# Shaping a minibinder around a lectin-domain proline

A loop proline, preceded by two acidic residues and followed by a leucine, marks this site on the ricin B lectin domain-containing protein of Postia placenta.

The target sequence: MSIHPGDYRIQNVGFGNYADLLDGSSAQGTIVQGWTNAGNLNQLVRHNGHRRWQFEAVNDNTWKLLNAASGTYMLAPVHAINEGVVGGTPPDVFTLIDSDGSYQIQLVDEPLVLYLGDSTDGTQIVLQAADGGDNNQFWYLHPQAA

The starting 72-residue minibinder: MKLVEEWAAFEIYEENGKLYLKDPEGELYLISDSPKDPREAARKFWKEDLPKKYKEKGMSKKEMFAGKMKKR

Structure prediction before any mutation:
């Protein structure tokens, strides 16, 4: 595995949108959404921390994802297909499944992965069953400087 | 067979005191000789055995995680 603890932007392979915490809000249940870098310049500047996720190692290849803007974690309140991903506490724990330069981001104990279903900015990321043929559940992980 | 539980895109069945896991492609696997703890039996099989079963069929890493079986 080539992923080390540190900060990343998480980019959807299918659409190119980034995992973004709405307004960088620390409120429990704030949606995690797909958002393009191609928004207006002010939105790009304001969202710099909203799309910055610190990968905190729990065990070998198991991670908590802390949002840099909010100080809260990525989680899904319900572990089922089509259930939304949010920011809050307590964190969920994810494992990374490497696929030729991109990754599925899977719940450690459930066969459910992060998925973005639409390219429209503001579309909530949801859980889906793993499907190796669906680029909408694969993500590029871009290291970011501290 | 009697459906005991749906788990993501999998299904857990019981017959004659045994548990079976049906994968998303419809393939059925014996996962336990006891009807106890169906979710945990499925999780263990999914983590420890299912990848080996898929590898034996020549499935790619992506196909393995999708639970799909494709002919080459």
């Amino acid at each position: 595995m080539s992923i080390h603890p540190g900060d990343y932007r998480i980019q959807n392979v299918g659409f190119g949108n980034y995992a973004d915490l709405l307004d960088g809000s620390s409120a429990q249940g704030t949606i995690v959404q797909g958002w393009t870098n191609a928004g207006n310049l002010n939105q790009l500047v304001r969202h710099n921390g909203h799309r910055r996720w610190q990968f905190e190692a729990v065990n070998d290849n198991t991670w908590k994802l802390l949002n840099a803007a909010s100080g809260t974690y990525m989680l899904a309140p319900v572990h089922a297909i089509n259930e939304g991903v949010v920011g809050g506490t307590p964190p969920d724990v994810f494992t990374l499944i490497d696929s030729d330069g991109s990754y599925q981001i899977q719940l450690v104990d459930e066969p459910l992965v992060l998925y973005l279903g639409d390219s429209t900015d503001g579309t909530q990321i949801v859980l889906q069953a793993a499907d190796g043929g669906d680029n909408n559940q694969f993500w590029y992980l871009h290291p970011q400087a501290a | 067979m009697k459906l005991v539980e749906e788990w993501a895109a999998f299904e857990i069945y019981e017959e004659n005191g045994k548990l079976y896991l049906k994968d998303p492609e419809g393939e059925l696997y014996l996962i336990s000789d006891s009807p106890k703890d169906p979710r945990e039996a499925a999780r263990k099989f999914w983590k420890e055995d299912l990848p080996k079963k898929y590898k034996e069929k020549g499935m790619s890493k992506k196909e393995m995680f999708a639970g799909k079986m494709k002919k080459r």

Every structure and effect on binding described here is computed, not measured. Each trial mutates the best binder so far, called the reference, and its mutations carry forward only if it comes out ahead.

## Helix 1 and the acidic loop

What does W46->F/L50->M/K68->F do? It comes out far behind in the prediction. In binder helix 1, W46 lies against the target's Q106, D109, E110 and the proline, P111. Binder L50 has no stable contact, and loop residue K68 grazes target D131. The variant cannot be placed reliably, perhaps partly because phenylalanine covers less surface than tryptophan.

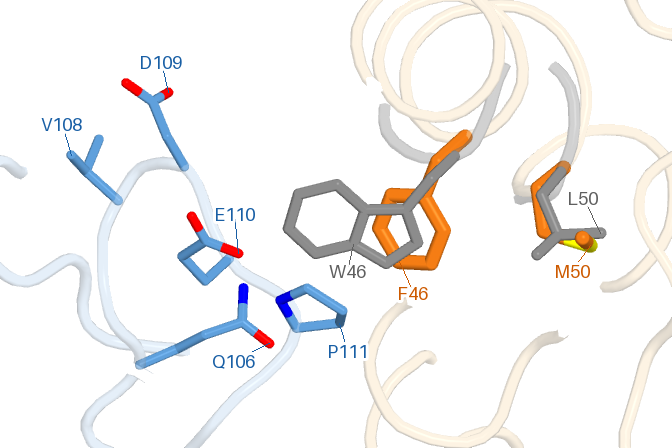
W46->F/L50->M is overlaid on the reference near target Q106 and P111, with old side chains gray, new ones orange and target residues blue. Throughout, dashed lines are the polar contacts of just the one model drawn; the text goes by what most predictions agree on, which may be fewer bonds.

How does K36->D/R43->K/W46->F/F65->Y compare? The prediction puts it far behind, with no dependable pose. Binder K36 has no regular partner, but R43 forms a salt bridge with target E110, and F65 rests on target I97. With W46 also replaced, three contact residues change and none can be singled out.

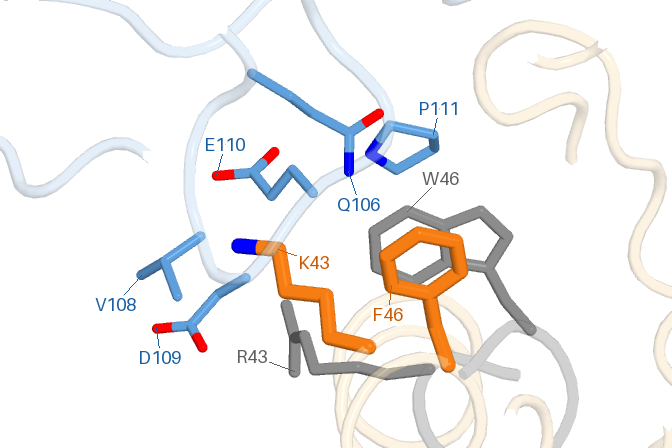
W46->F/R43->K appears beside target D109, E110 and P111.

What about R43->H alone? This comes out far behind. Besides its salt bridge, the binder's arginine leans on target D109 and hydrogen-bonds to its backbone. Histidine, shorter and mostly uncharged, probably cannot do both jobs, and the pose becomes uncertain.

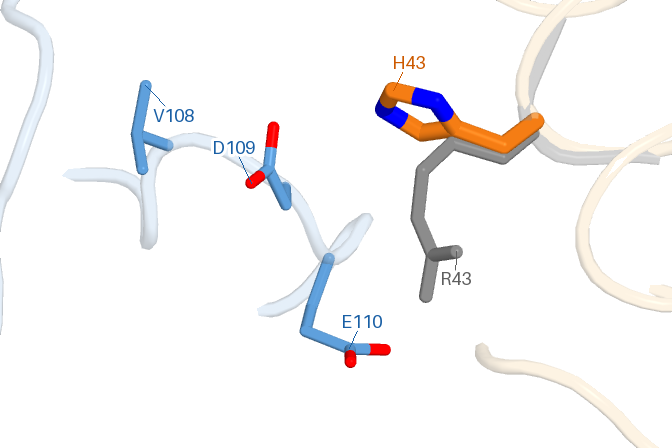
R43->H is overlaid near target D109 and E110.

Where does R39->E/R43->Y/A66->M land? It lands far behind, without a clear placement. Binder R39 brushes target E110, and A66 in helix 2 touches target D131. Removing two arginines and adding a glutamate plausibly makes helix 1 a poorer match for an acidic loop.

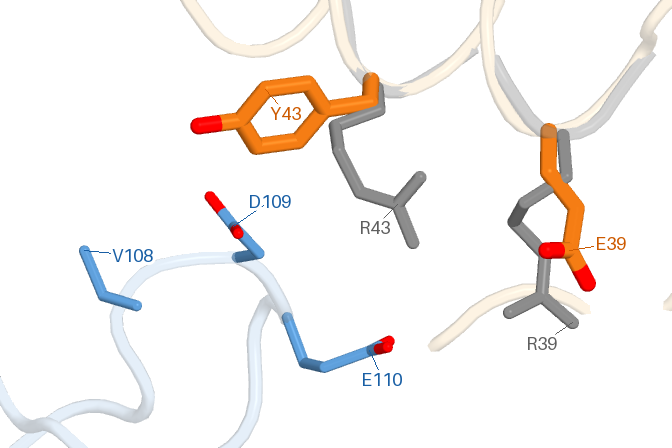
R43->Y/R39->E is overlaid beside target D109 and E110.

## Helix 2 and the strands beside the proline

What follows from E5->L/E63->D/F65->L? The design comes out far behind in the prediction. Of these binder residues, only F65 in helix 2 has a steady partner, target I97. The variant has no trustworthy pose, and the contacts do not reveal which mutation is responsible.

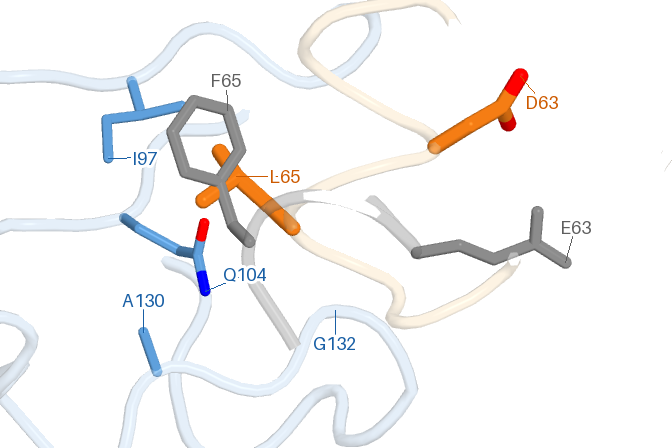
F65->L/E63->D is shown with target I97, Q104, A130 and G132.

How does F10->H fare in strand 2? It falls far behind. Binder F10 sits against target P111, a common pairing of aromatic ring and proline. Histidine's smaller, more polar ring may suit that surface less well, and no convincing complex emerges.

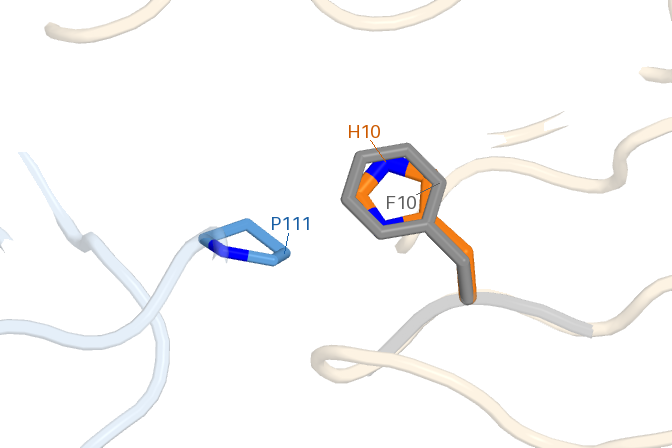
F10->H is overlaid next to target P111.

What happens with W7->Y/W46->M/K47->R/K62->T? The prediction leaves it far behind. Binder W7, in strand 1, touches target P111 and hydrogen-bonds to E110; binder K47 pairs with target D109; binder K62 meets target S99, G132 and F138. Shrinking both tryptophans around the proline may be why the pose dissolves, though the lysine mutations could contribute.

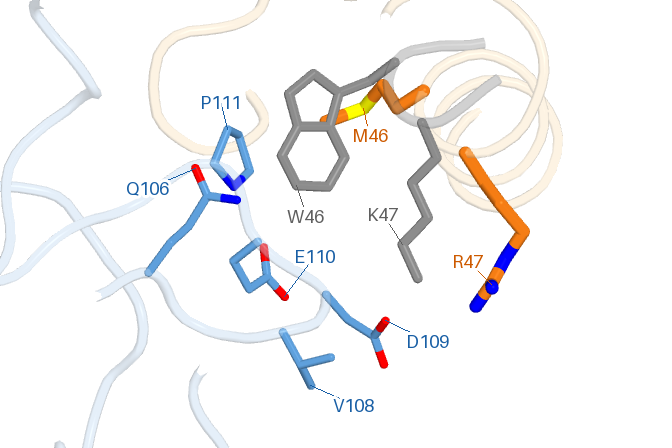
W46->M/K47->R is overlaid near target D109, E110 and P111.

## The binder's lysines

What is the effect of K47->Y? It comes out far behind. The binder's lysine lies along target D109 and forms a salt bridge with it, whereas the variant finds no reliable position. A bulky, neutral ring is probably a poor partner for that carboxylate.

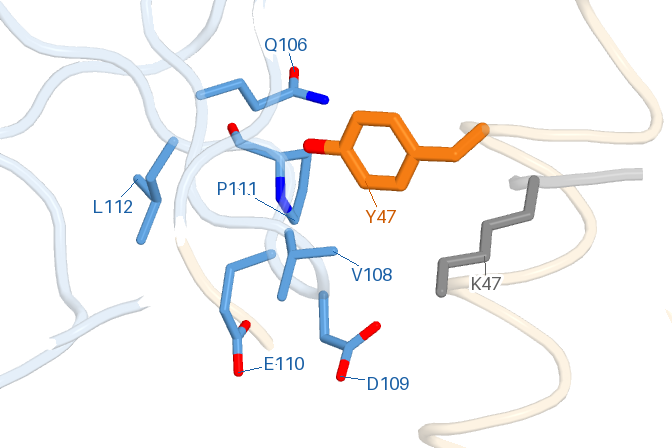
K47->Y is overlaid beside target D109 and its neighbours.

And R43->G/K47->L/K61->H/K68->R? This trial also ends far behind, its pose uncertain. Binder K61 touches target I97 and hydrogen-bonds to the D98 backbone, so its replacement may matter. Still, removing both salt-bridging side chains from helix 1 is a likely cause, given the single mutations at those positions.

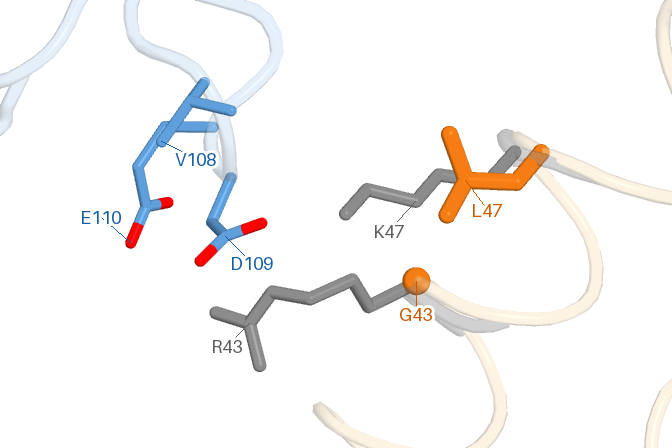
K47->L/R43->G is overlaid near target D109 and E110.

What does K44->E do in the same helix? It comes out about level in the prediction and is not kept. Neither side chain holds a target contact, although binder A66 gains one with target G132. Charge on this helix seems to matter chiefly where it meets a partner.

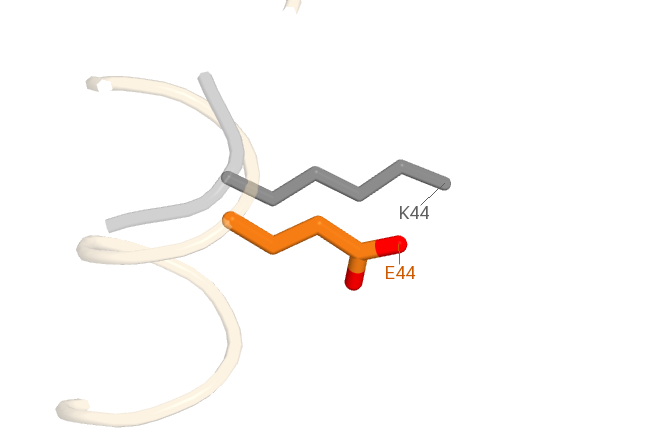
K44->E is shown with no target residue close enough to draw.

How does K68->F do by itself? It comes out behind. The binder's loop lysine only skims target D131, yet phenylalanine leaves the placement in doubt. So faint a contact explains little, though this loop position may prefer a polar side chain.

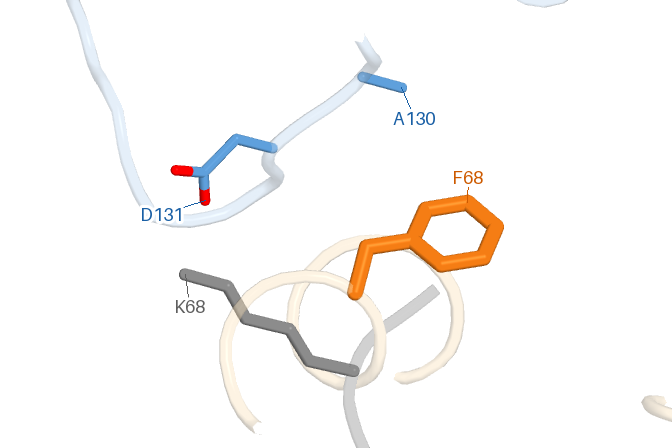
K68->F appears near target A130 and D131.

## Helix 2 and the loop between the strands

Where does E5->L/D49->E/M59->F/F65->L stand? It comes out ahead in the prediction and becomes the reference. Binder positions 5, 49 and 59 have no steady target contact before or after. The pose shifts, and position 65 trades packing on target I97 for a hydrogen bond from its backbone to target Q106. Binder K62 now touches target I97 and forms a salt bridge with D98. Binder W7 packs against target E110 instead of hydrogen-bonding to it, and binder W46 leaves target Q106.

E5->L and F65->L also appear in an earlier trial that falls far behind, so their effect seems to depend on the accompanying mutations.

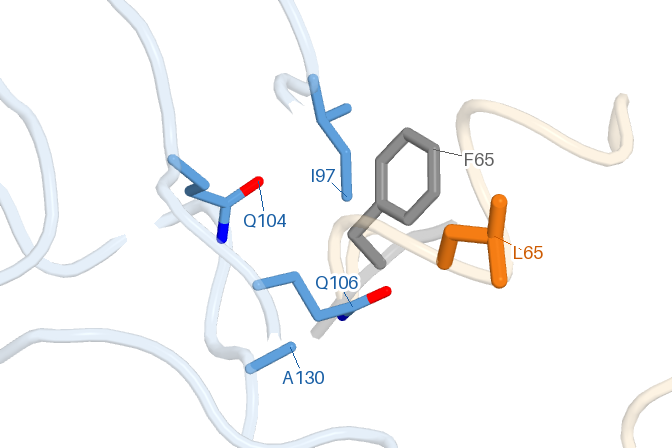
F65->L is shown with target I97, Q104, Q106 and A130.

What comes of L5->E/A9->V/E49->D? It comes out behind the new reference, with no secure pose. Two mutations restore starting residues that lack steady contacts, while binder A9, in the loop between strands, just grazes target I81 and A129. These contacts do not explain the result.

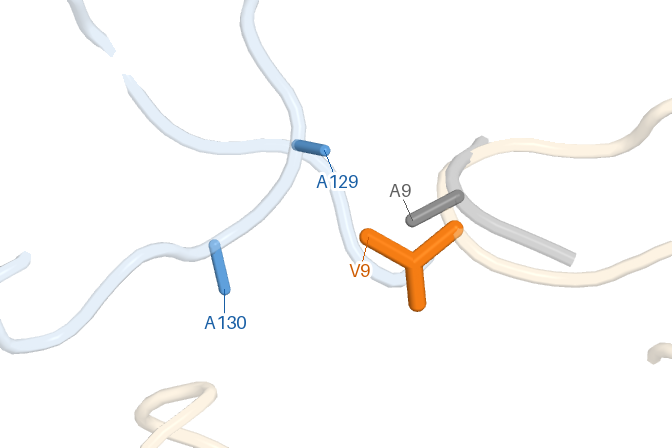
A9->V appears beside target A129 and A130.

How about F10->Y/F59->L/L65->F? The prediction places it far behind. Binder F10 contacts target P111, binder F59 has no stable partner, and the L65 backbone bonds to target Q106. A ring at position 65 might not fit the shifted arrangement, but the variant offers no reliable pose to check.

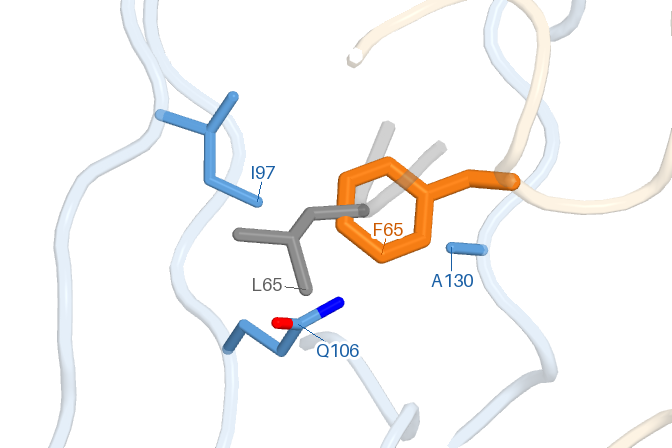
L65->F is overlaid near target I97, Q106 and A130.

What does A8->Y/A9->Y/A66->F bring? It comes out far behind. Binder A8 nestles against target P111 and L112, while binder A66 now uses its backbone to hydrogen-bond with target Q104 and G132. Three large rings in place of methyl groups may crowd these close approaches, and no clear pose remains.

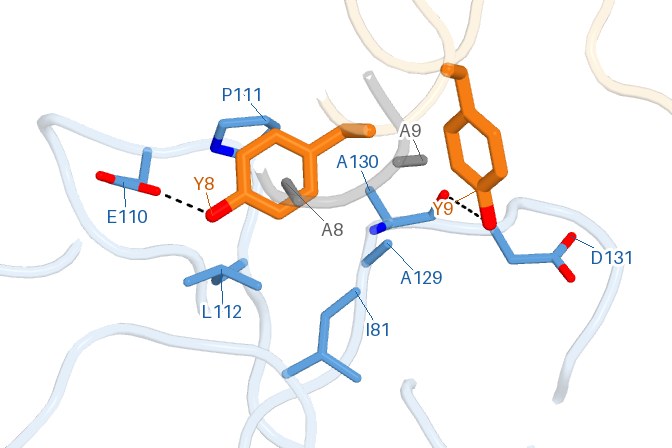
A8->Y/A9->Y is shown with target I81, P111, L112 and A129.

How does A9->G/K47->F/K62->N turn out? It too is far behind, and cannot be confidently positioned. Binder K47 and K62 supply salt bridges to target D109 and D98, respectively, which neutral replacements cannot make. Glycine may also loosen the binder's loop.

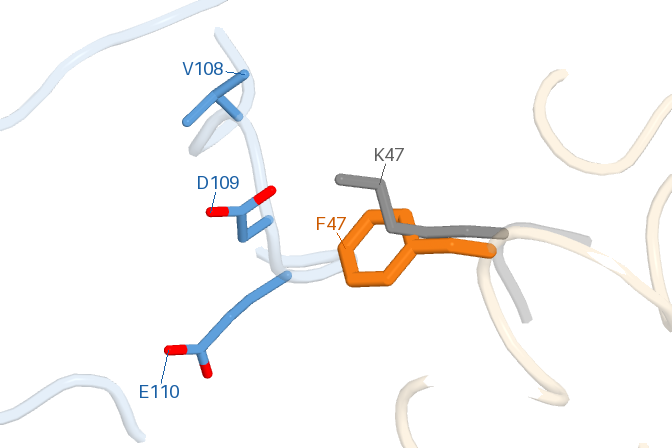
K47->F is overlaid beside target V108, D109 and E110.

What about W46->F/L65->Y/K68->F? In the prediction it comes out far behind, without a settled pose. Binder W46 covers target D109 through P111, the L65 backbone bonds to target Q106, and binder K68 now hydrogen-bonds to target S99 and touches G132. Every trial replacing W46 trails, though none changes it alone.

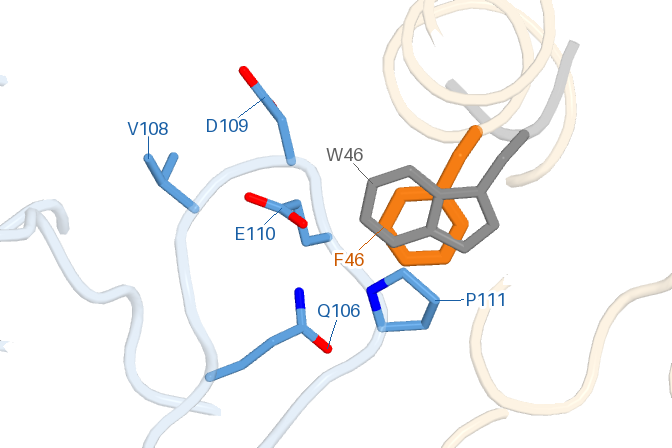
W46->F appears with target Q106, D109, E110 and P111.

What does A9->D do alone? It comes out far ahead in the prediction and becomes the reference. Where alanine hardly reaches the target, the binder's aspartate rests against target A129. Elsewhere, binder W46 regains target Q106, binder K70 hydrogen-bonds to the target's A130 backbone, and binder R72 forms a salt bridge with target D131, while binder K68 loses target G132. The aspartate makes no salt bridge with the target itself, so it may help indirectly, by settling the loop and letting the binder's tail engage.

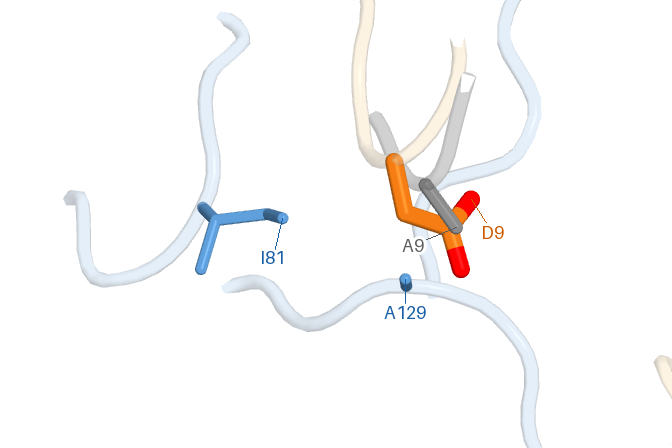
A9->D is shown beside target I81 and A129.

Where does F10->Y/P35->K/E63->D land? It comes out ahead, and all three mutations are kept. Binder Y10 lies against target P111 as phenylalanine does, retaining the six-membered ring that histidine lacks. Binder positions 35, in a loop, and 63, in helix 2, have no lasting contact in either form, so the contacts leave the gain unexplained.

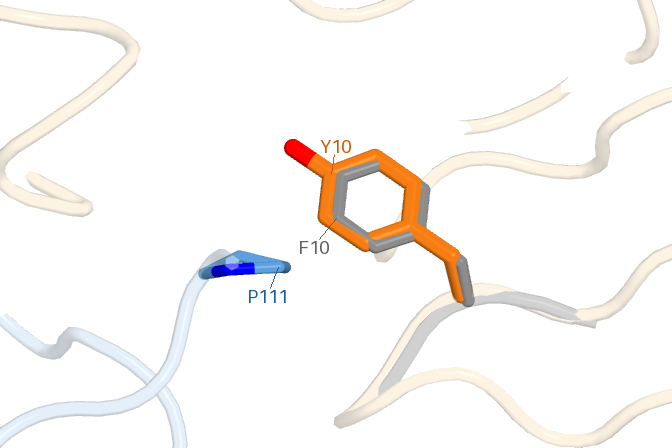
F10->Y appears next to target P111.

## The whole interface

The best design carries E5->L/A9->D/F10->Y/P35->K/D49->E/M59->F/E63->D/F65->L. It comes out far ahead of the start, with a confidently predicted interface.

Its sequence: MKLVLEWADYEIYEENGKLYLKDPEGELYLISDSKKDPREAARKFWKEELPKKYKEKGFSKKDMLAGKMKKR

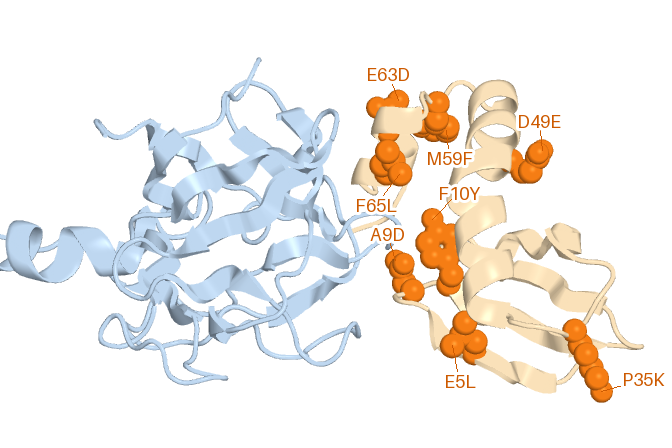
The final complex shows the target in pale blue and the binder in pale orange, with side chains that differ from the start as orange spheres.

The predictions favor a binder that surrounds target P111 with aromatic rings, here W7, Y10 and W46, and keeps a small A8 beside target L112. Next to it, aspartate is favored at binder position 9, against target A129. The target's acids call for long, positive side chains: R43 and K47 at target D109, K62 at target D98, and R72 at target D131. Binder residues 65 to 67 contribute through their backbone, hydrogen-bonding to target Q106, Q104 and G132.

Single mutations argue against histidine at binder positions 10 and 43, tyrosine at 47 and phenylalanine at 68. Less directly, the combined mutations suggest that the predictions disfavor shrinking the tryptophans or putting bulky rings at positions 8, 9 and 66.